# Swaps in a minibinder against a beta-lactamase

The target is a beta-lactamase from Hydrogenimonas.

Target sequence: MKKALLALLVLTPSLLFSSYFSDGIRAYKSGDYTKAKEMLQKAVDKEGAQQAYFLLGLIYLKGKGVNRDLSKARIYLQKAVAFGNARAKCFLAEAKILSKRADKKELLGLLKEGRENGAGECTAIAAKYNIPL

Starting binder sequence: MTKEEKKYLKKLKKLAKEFKKADKSDPKKADKLEKEIFKHLKQPPGNIGPKKAFKEVMKVLNQ

Predicted structure:
């Protein structure tokens, strides 16, 4: 009985996924950025899925499915950095460049740290804005 | 919710409102307020979790 119940729990992997977060990822990958934003917001609000902050930040940074909002982008990306997302450091630097909210030392810190943690996007962003690393 | 928790959320919401207003017209003030919001988010009192605190900021910004 106990072993059969444990095996049944192992066979139900849906308990390991946020349904709103998974839907948000799928919508983002398919280019449905309006649905992606809605699902990712619900993942944060109802499921506490803090991983969603990175993609929410990207949605507002790029203005896909919503009007571009660099302030929301910076705030979501800064929250994603706080949770250890190295790629978020790269895009936070880009958001700060576009909104003119950072000095050179701060930008270099973000870009170097992201690259050191394996985020190749930091090298591409540095090249795009002529920032020597 | 305690009196301390209510005061914390009221202050956090006020900072977010001031940030939203300054963001379009006063970049130095907006940058200071943004930094102050994140400093304030590190110190939630009592049973206010960092998830709830950040959610309250984003509710203001999404209005």
């Amino acid at each position: 009985m106990k072993k059969a119940l444990l095996a049944l729990l192992v066979l139900t992997p849906s308990l390991l996924f946020s349904s709103y977060f998974s839907d948000g990822i799928r919508a983002y990958k398919s280019g449905d950025y309006t649905k992606a934003k809605e699902m990712l917001q619900k993942a944060v609000d109802k499921e506490g899925a803090q991983q969603a902050y990175f993609l929410l930040g990207l949605i507002y940074l790029k203005g896909k499915g919503v009007n571009r909002d660099l302030s929301k982008a910076r705030i979501y990306l800064q929250k994603a950095v706080a949770f250890g997302n190295a790629r978020a450091k790269c895009f936070l630097a880009e958001a700060k460049i576009l909104s003119k909210r950072a000095d050179k030392k701060e930008l270099l810190g973000l870009l170097k740290e992201g690259r050191e943690n394996g985020a190749g996007e930091c090298t591409a962003i540095a090249a795009k804005y002529n920032i020597p690393l | 919710m305690t009196k301390e928790e209510k005061k914390y959320l009221k202050k956090l919401k006020k900072l977010a409102k001031e940030f939203k207003k300054a963001d379009k017209s006063d970049p130095k003030k907006a940058d200071k307020l943004e930094k102050e919001i994140f400093k304030h988010l590190k110190q939630p009192p009592g049973n206010i979790g960092p998830k709830k605190a950040f959610k309250e900021v984003m509710k203001v910004l999404n209005q």

All structures and outcomes here are computed predictions, judged at the binding interface, rather than measurements.

## Variant 1

What does F38->M do in the binder's second helix?

The prediction is essentially unchanged, and the starting design remains the running best. The F38 ring rests against target I75 and Q78, while methionine meets Q78 and K79. Binder E34 gains a hydrogen bond to target Q78, and binder M58 reaches target K72. A flexible nonpolar chain seems an adequate substitute for the ring.

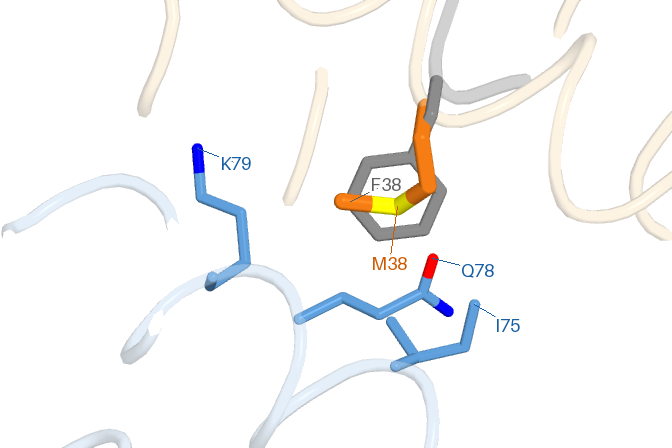
F38->M, with the old side chain gray, the new one orange, and target I75, Q78 and K79 blue. Only one of the repeated predictions is pictured each time, with dashes for its possible hydrogen bonds; some don't hold up in repeat predictions, and the text doesn't count them.

## Variant 2

How does E34->A/M58->I, spanning the second and third helices, fare?

It comes out behind in the prediction. Binder E34 forms a salt bridge with target R74, which alanine cannot do, and binder M58 lies against target Y76. The variant has no reliable placement, and neither swap can be singled out.

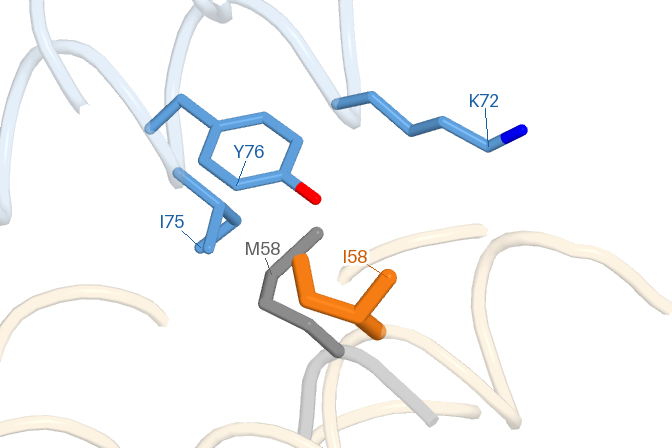
M58->I beside target K72, I75 and Y76.

## Variant 3

What follows from larger side chains in the third helix, F54->W/M58->Y?

The binder is far less likely to bind, by the model. Its F54 sits among target Y53, I75, Y76 and K79, and its M58 also touches that Y76. The added bulk may crowd this patch, though the new arrangement is too uncertain to tell.

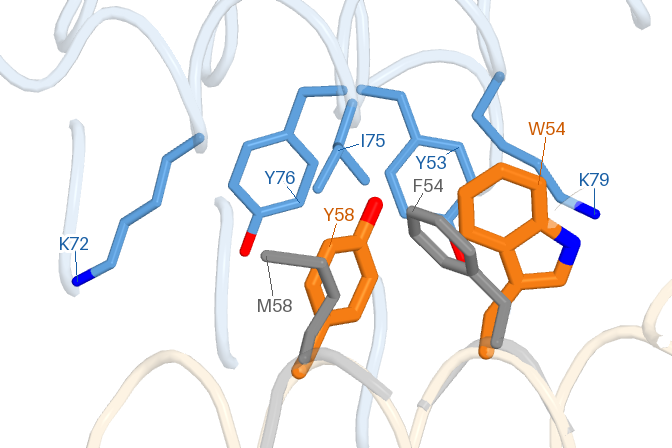
F54->W/M58->Y laid onto the earlier design's pose, with target Y53, K72, I75, Y76 and K79.

## Variant 4

What happens when E34->Q removes a charge from the second helix?

The modelled interface deteriorates. The salt bridge to target R74 gives way to a hydrogen bond with its backbone and contact with target I75. Binder P27 now touches target R101, and binder D31 pairs with target K96 but nears the like-charged E106. The lost bridge and this repulsion may outweigh the gains.

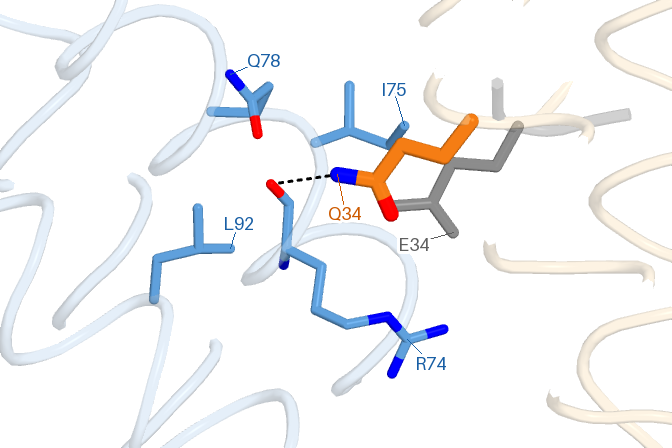
E34->Q with target R74, I75, Q78 and L92.

## Variant 5

Where does D23->H/F38->D, in the first and second helices, leave the design?

It falls far behind in the prediction, with no dependable pose. In the running best, D23 hydrogen-bonds to target S71 and forms salt bridges with target R74 and R101. Histidine gives up that negative charge, while aspartate at 38 would put one beside the target's nonpolar I75. Either could be costly.

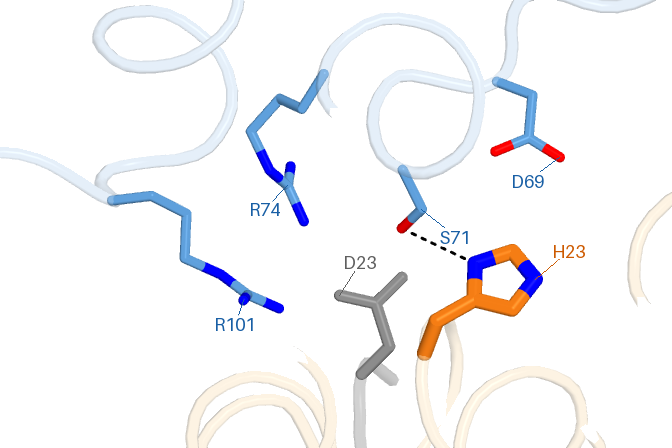
D23->H near target D69, S71, R74 and R101.

## Variant 6

How does the first helix take D23->N alone?

The predicted effect is negative. Asparagine keeps the hydrogen bond to target S71 but loses the salt bridges to R74 and R101. Since the shape is so similar, the likely cause is losing those attractions with nothing to replace them.

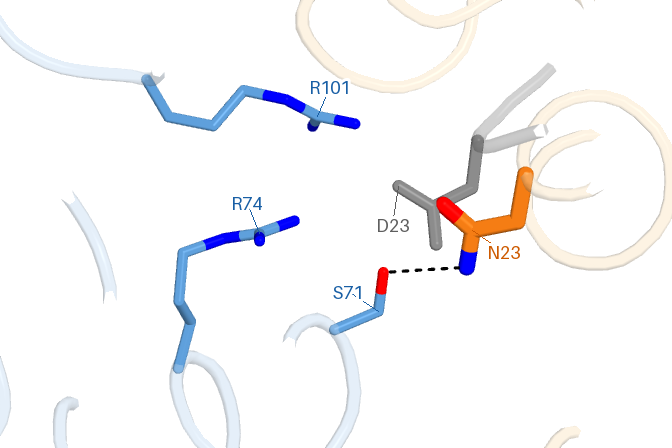
D23->N facing target S71, R74 and R101.

## Variant 7

What comes of F38->V/M58->R?

The pair is predicted to destabilize the complex greatly. Valine may be too short to cover target I75 and Q78 as phenylalanine does, and arginine brings charge where methionine meets target Y76. The binder cannot be placed with confidence, so both explanations are tentative.

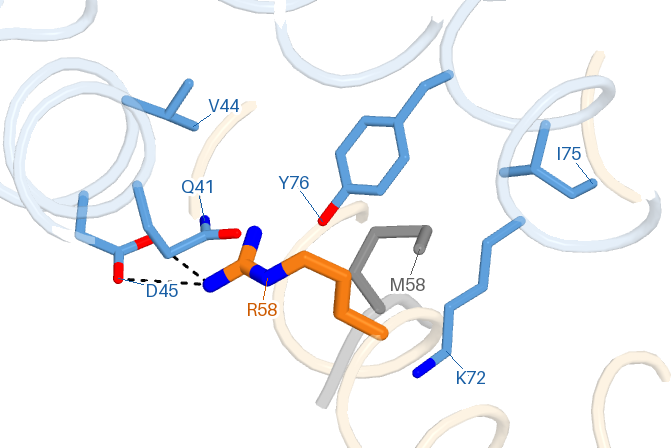
M58->R with target residues including D45, K72, I75 and Y76.

## Variant 8

What do the modest extensions F54->Y/N62->Q do in the third helix?

The modelled interface deteriorates sharply, and its geometry becomes uncertain. Tyrosine adds a hydroxyl that may not fit among target Y53, I75 and Y76. The longer glutamine could also disturb the hydrogen bond from binder N62 to target K72.

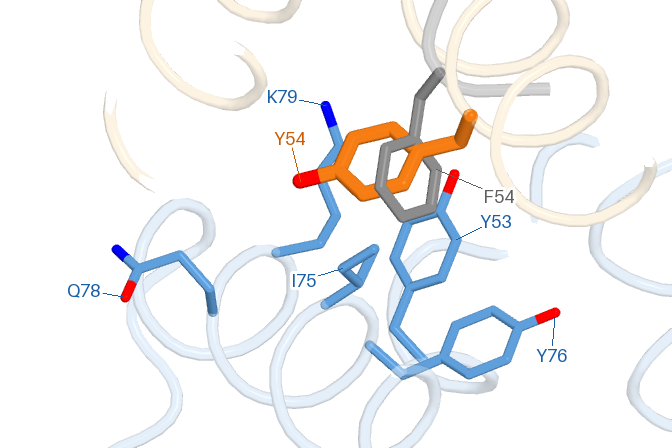
F54->Y among target Y53, I75, Y76, Q78 and K79.

## Variant 9

How does F38->I, one nonpolar residue for another, turn out?

By the model, this variant is much less likely to bind. No trustworthy pose shows what becomes of the contacts with target I75 and Q78. Given that methionine is tolerated, shape probably matters: isoleucine branches near the backbone and has less reach.

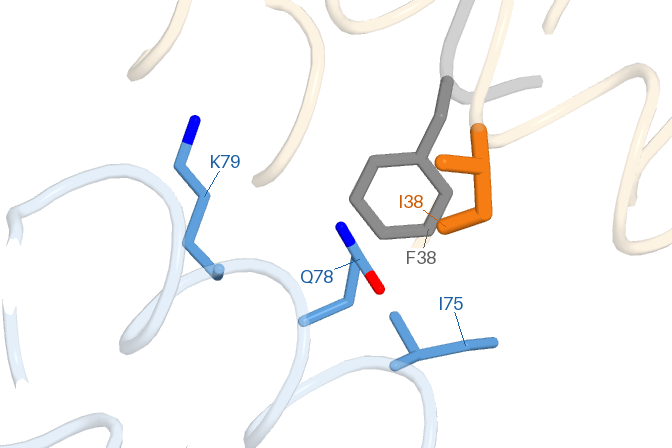
F38->I next to target I75, Q78 and K79.

## Variant 10

What is the effect of F38->H/M58->I?

It is predicted to destabilize the complex. Histidine still meets target I75 and Q78, isoleucine still meets target Y76, and binder E34 and L61 gain contact with target I75. The contacts do not explain this result.

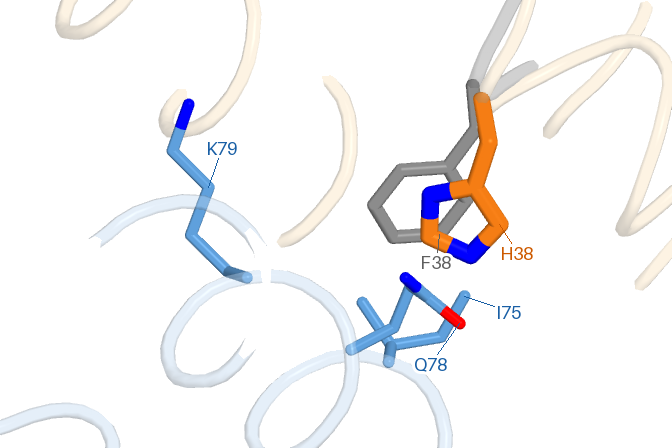
F38->H alongside target I75, Q78 and K79.

## Variant 11

What does an amide in the second helix, F38->N, bring?

The variant comes out behind in the prediction. Asparagine touches target Q78 but no longer I75, and binder K51 loses contact with target Q50. A short polar group is probably poor cover for the target's isoleucine.

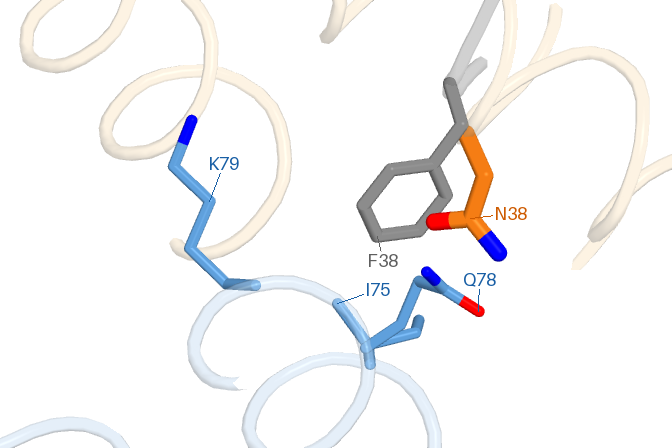
F38->N with target I75, Q78 and K79.

## Variant 12

How does N47->K/P50->D, in a loop and early in the third helix, compare?

The modelled interface improves, making this the running best. Binder P50 only grazes target K79, whereas aspartate forms a salt bridge with it and a hydrogen bond to target Q50. Binder position 47 has no lasting target contact before or after. The new charge pair is a plausible cause, though the swaps are not tested separately.

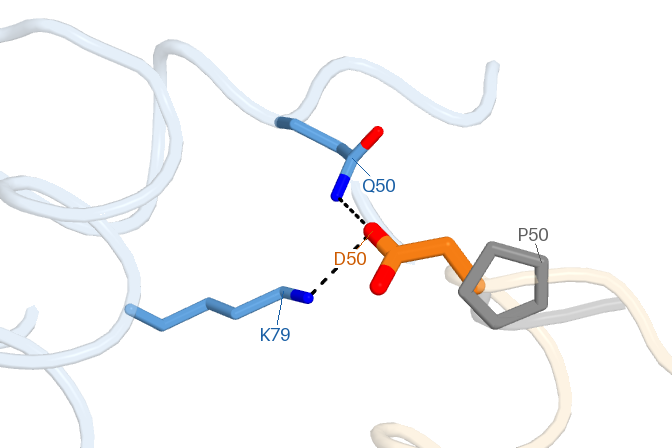
P50->D beside target Q50 and K79.

## Variant 13

With K47 and D50 carried forward in the binder, what does the neighboring swap K51->V do?

It comes out ahead in the prediction and joins the running best. Lysine lies against target G48 and Q50, while valine meets V44 and Q50, a nonpolar pairing with V44 that may suit this spot better. Binder K55 gains a salt bridge to target D45, and binder F38 and M58 reach target K79 and K72 respectively. Binder F19 loses touch with target S71.

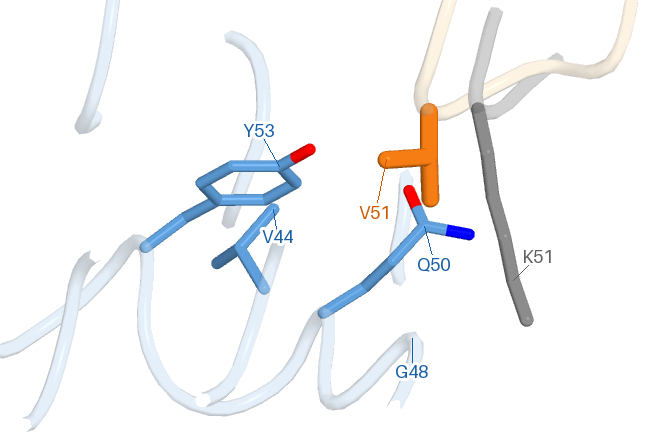
K51->V near target V44, G48, Q50 and Y53.

## Variant 14

What results from adding D23->S/F54->W?

The predicted effect is strongly negative, and the binder's position is unresolved. Serine cannot keep the salt bridges to target R74 and R101, and tryptophan may overfill the space by target Y53, I75, Y76 and K79. Their separate shares are unknown.

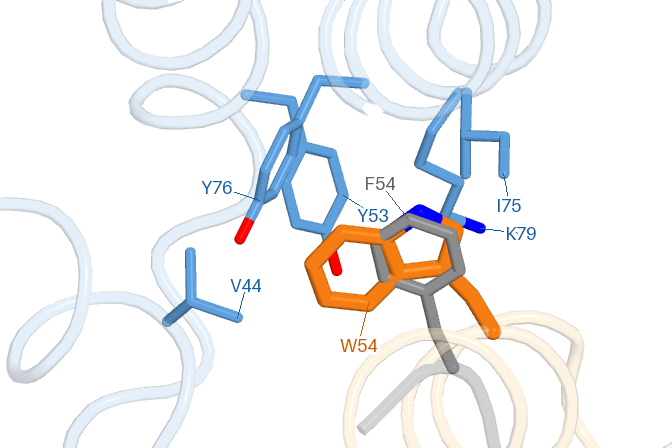
F54->W amid target V44, Y53, I75, Y76 and K79.

## Variant 15

How does D23->W/N62->D, in the first and third helices, fare?

It is predicted to stabilize the complex and becomes the running best. Tryptophan gives up aspartate's salt bridges and its hydrogen bond to target S71, but spreads across target L70, S71, R74, S99 and R101, keeping the backbone hydrogen bond to R101. Binder D62 turns a hydrogen bond with target K72 into a salt bridge.

Elsewhere, binder D31 pairs with target R74, and binder F19 and L61 touch target S71 and K72 respectively. Broad packing and new charge pairs may repay the losses, but neither swap can take sole credit.

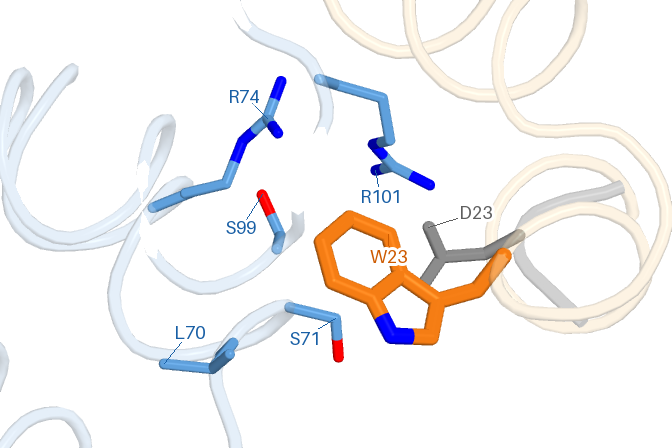
D23->W against target L70, S71, R74, S99 and R101.

## Variant 16

What happens with P27->E/K55->Y, in the second and third helices?

It comes out far behind the running best in the prediction. Glutamate touches target R101 as proline does, and tyrosine stays against target D45 but loses lysine's salt bridge. That loss may contribute, although the contacts hardly account for so large a drop.

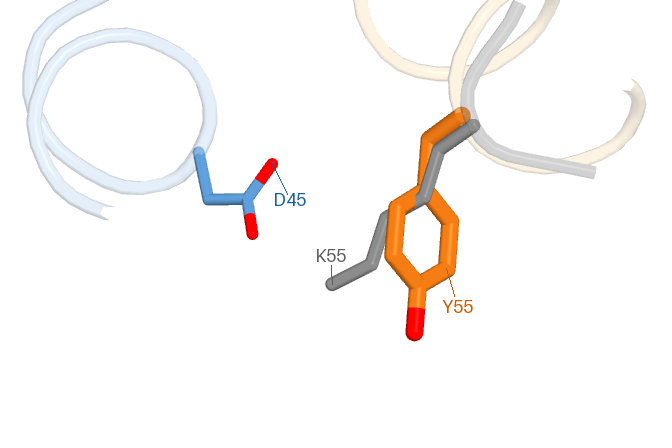
K55->Y beside target D45.

## What the target wants

The best design overall is variant 15, which carries D23->W/N47->K/P50->D/K51->V/N62->D. It is far ahead of the start in the prediction, with a confidently modelled interface.

Final sequence: MTKEEKKYLKKLKKLAKEFKKAWKSDPKKADKLEKEIFKHLKQPPGKIGDVKAFKEVMKVLDQ

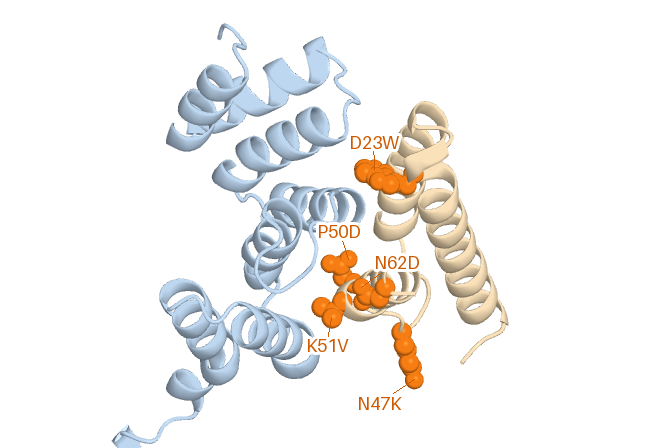
The final complex, with the target pale blue, the binder pale orange and side chains that differ from the start as orange spheres.

The predictions favor a nonpolar center, with binder F19, F38, F54, M58 and L61 gathered around target I75 and Y76. Binder position 38 does best with phenylalanine or methionine. To either side, the favored design has valine at 51 against target V44, and tryptophan at 23 across target L70, R74 and R101.

Around that center, the predictions favor complementary charges: binder D31 and E34 with target R74, binder D50 with target K79, binder D62 with target K72, and binder K55 with target D45.

On the binder, they argue against short, polar or beta-branched residues at 38, neutralizing E34, and giving up salt bridges without replacement contacts. Enlarging F54 and replacing M58 or K55 also look unfavorable, though those swaps appear only in combination with others.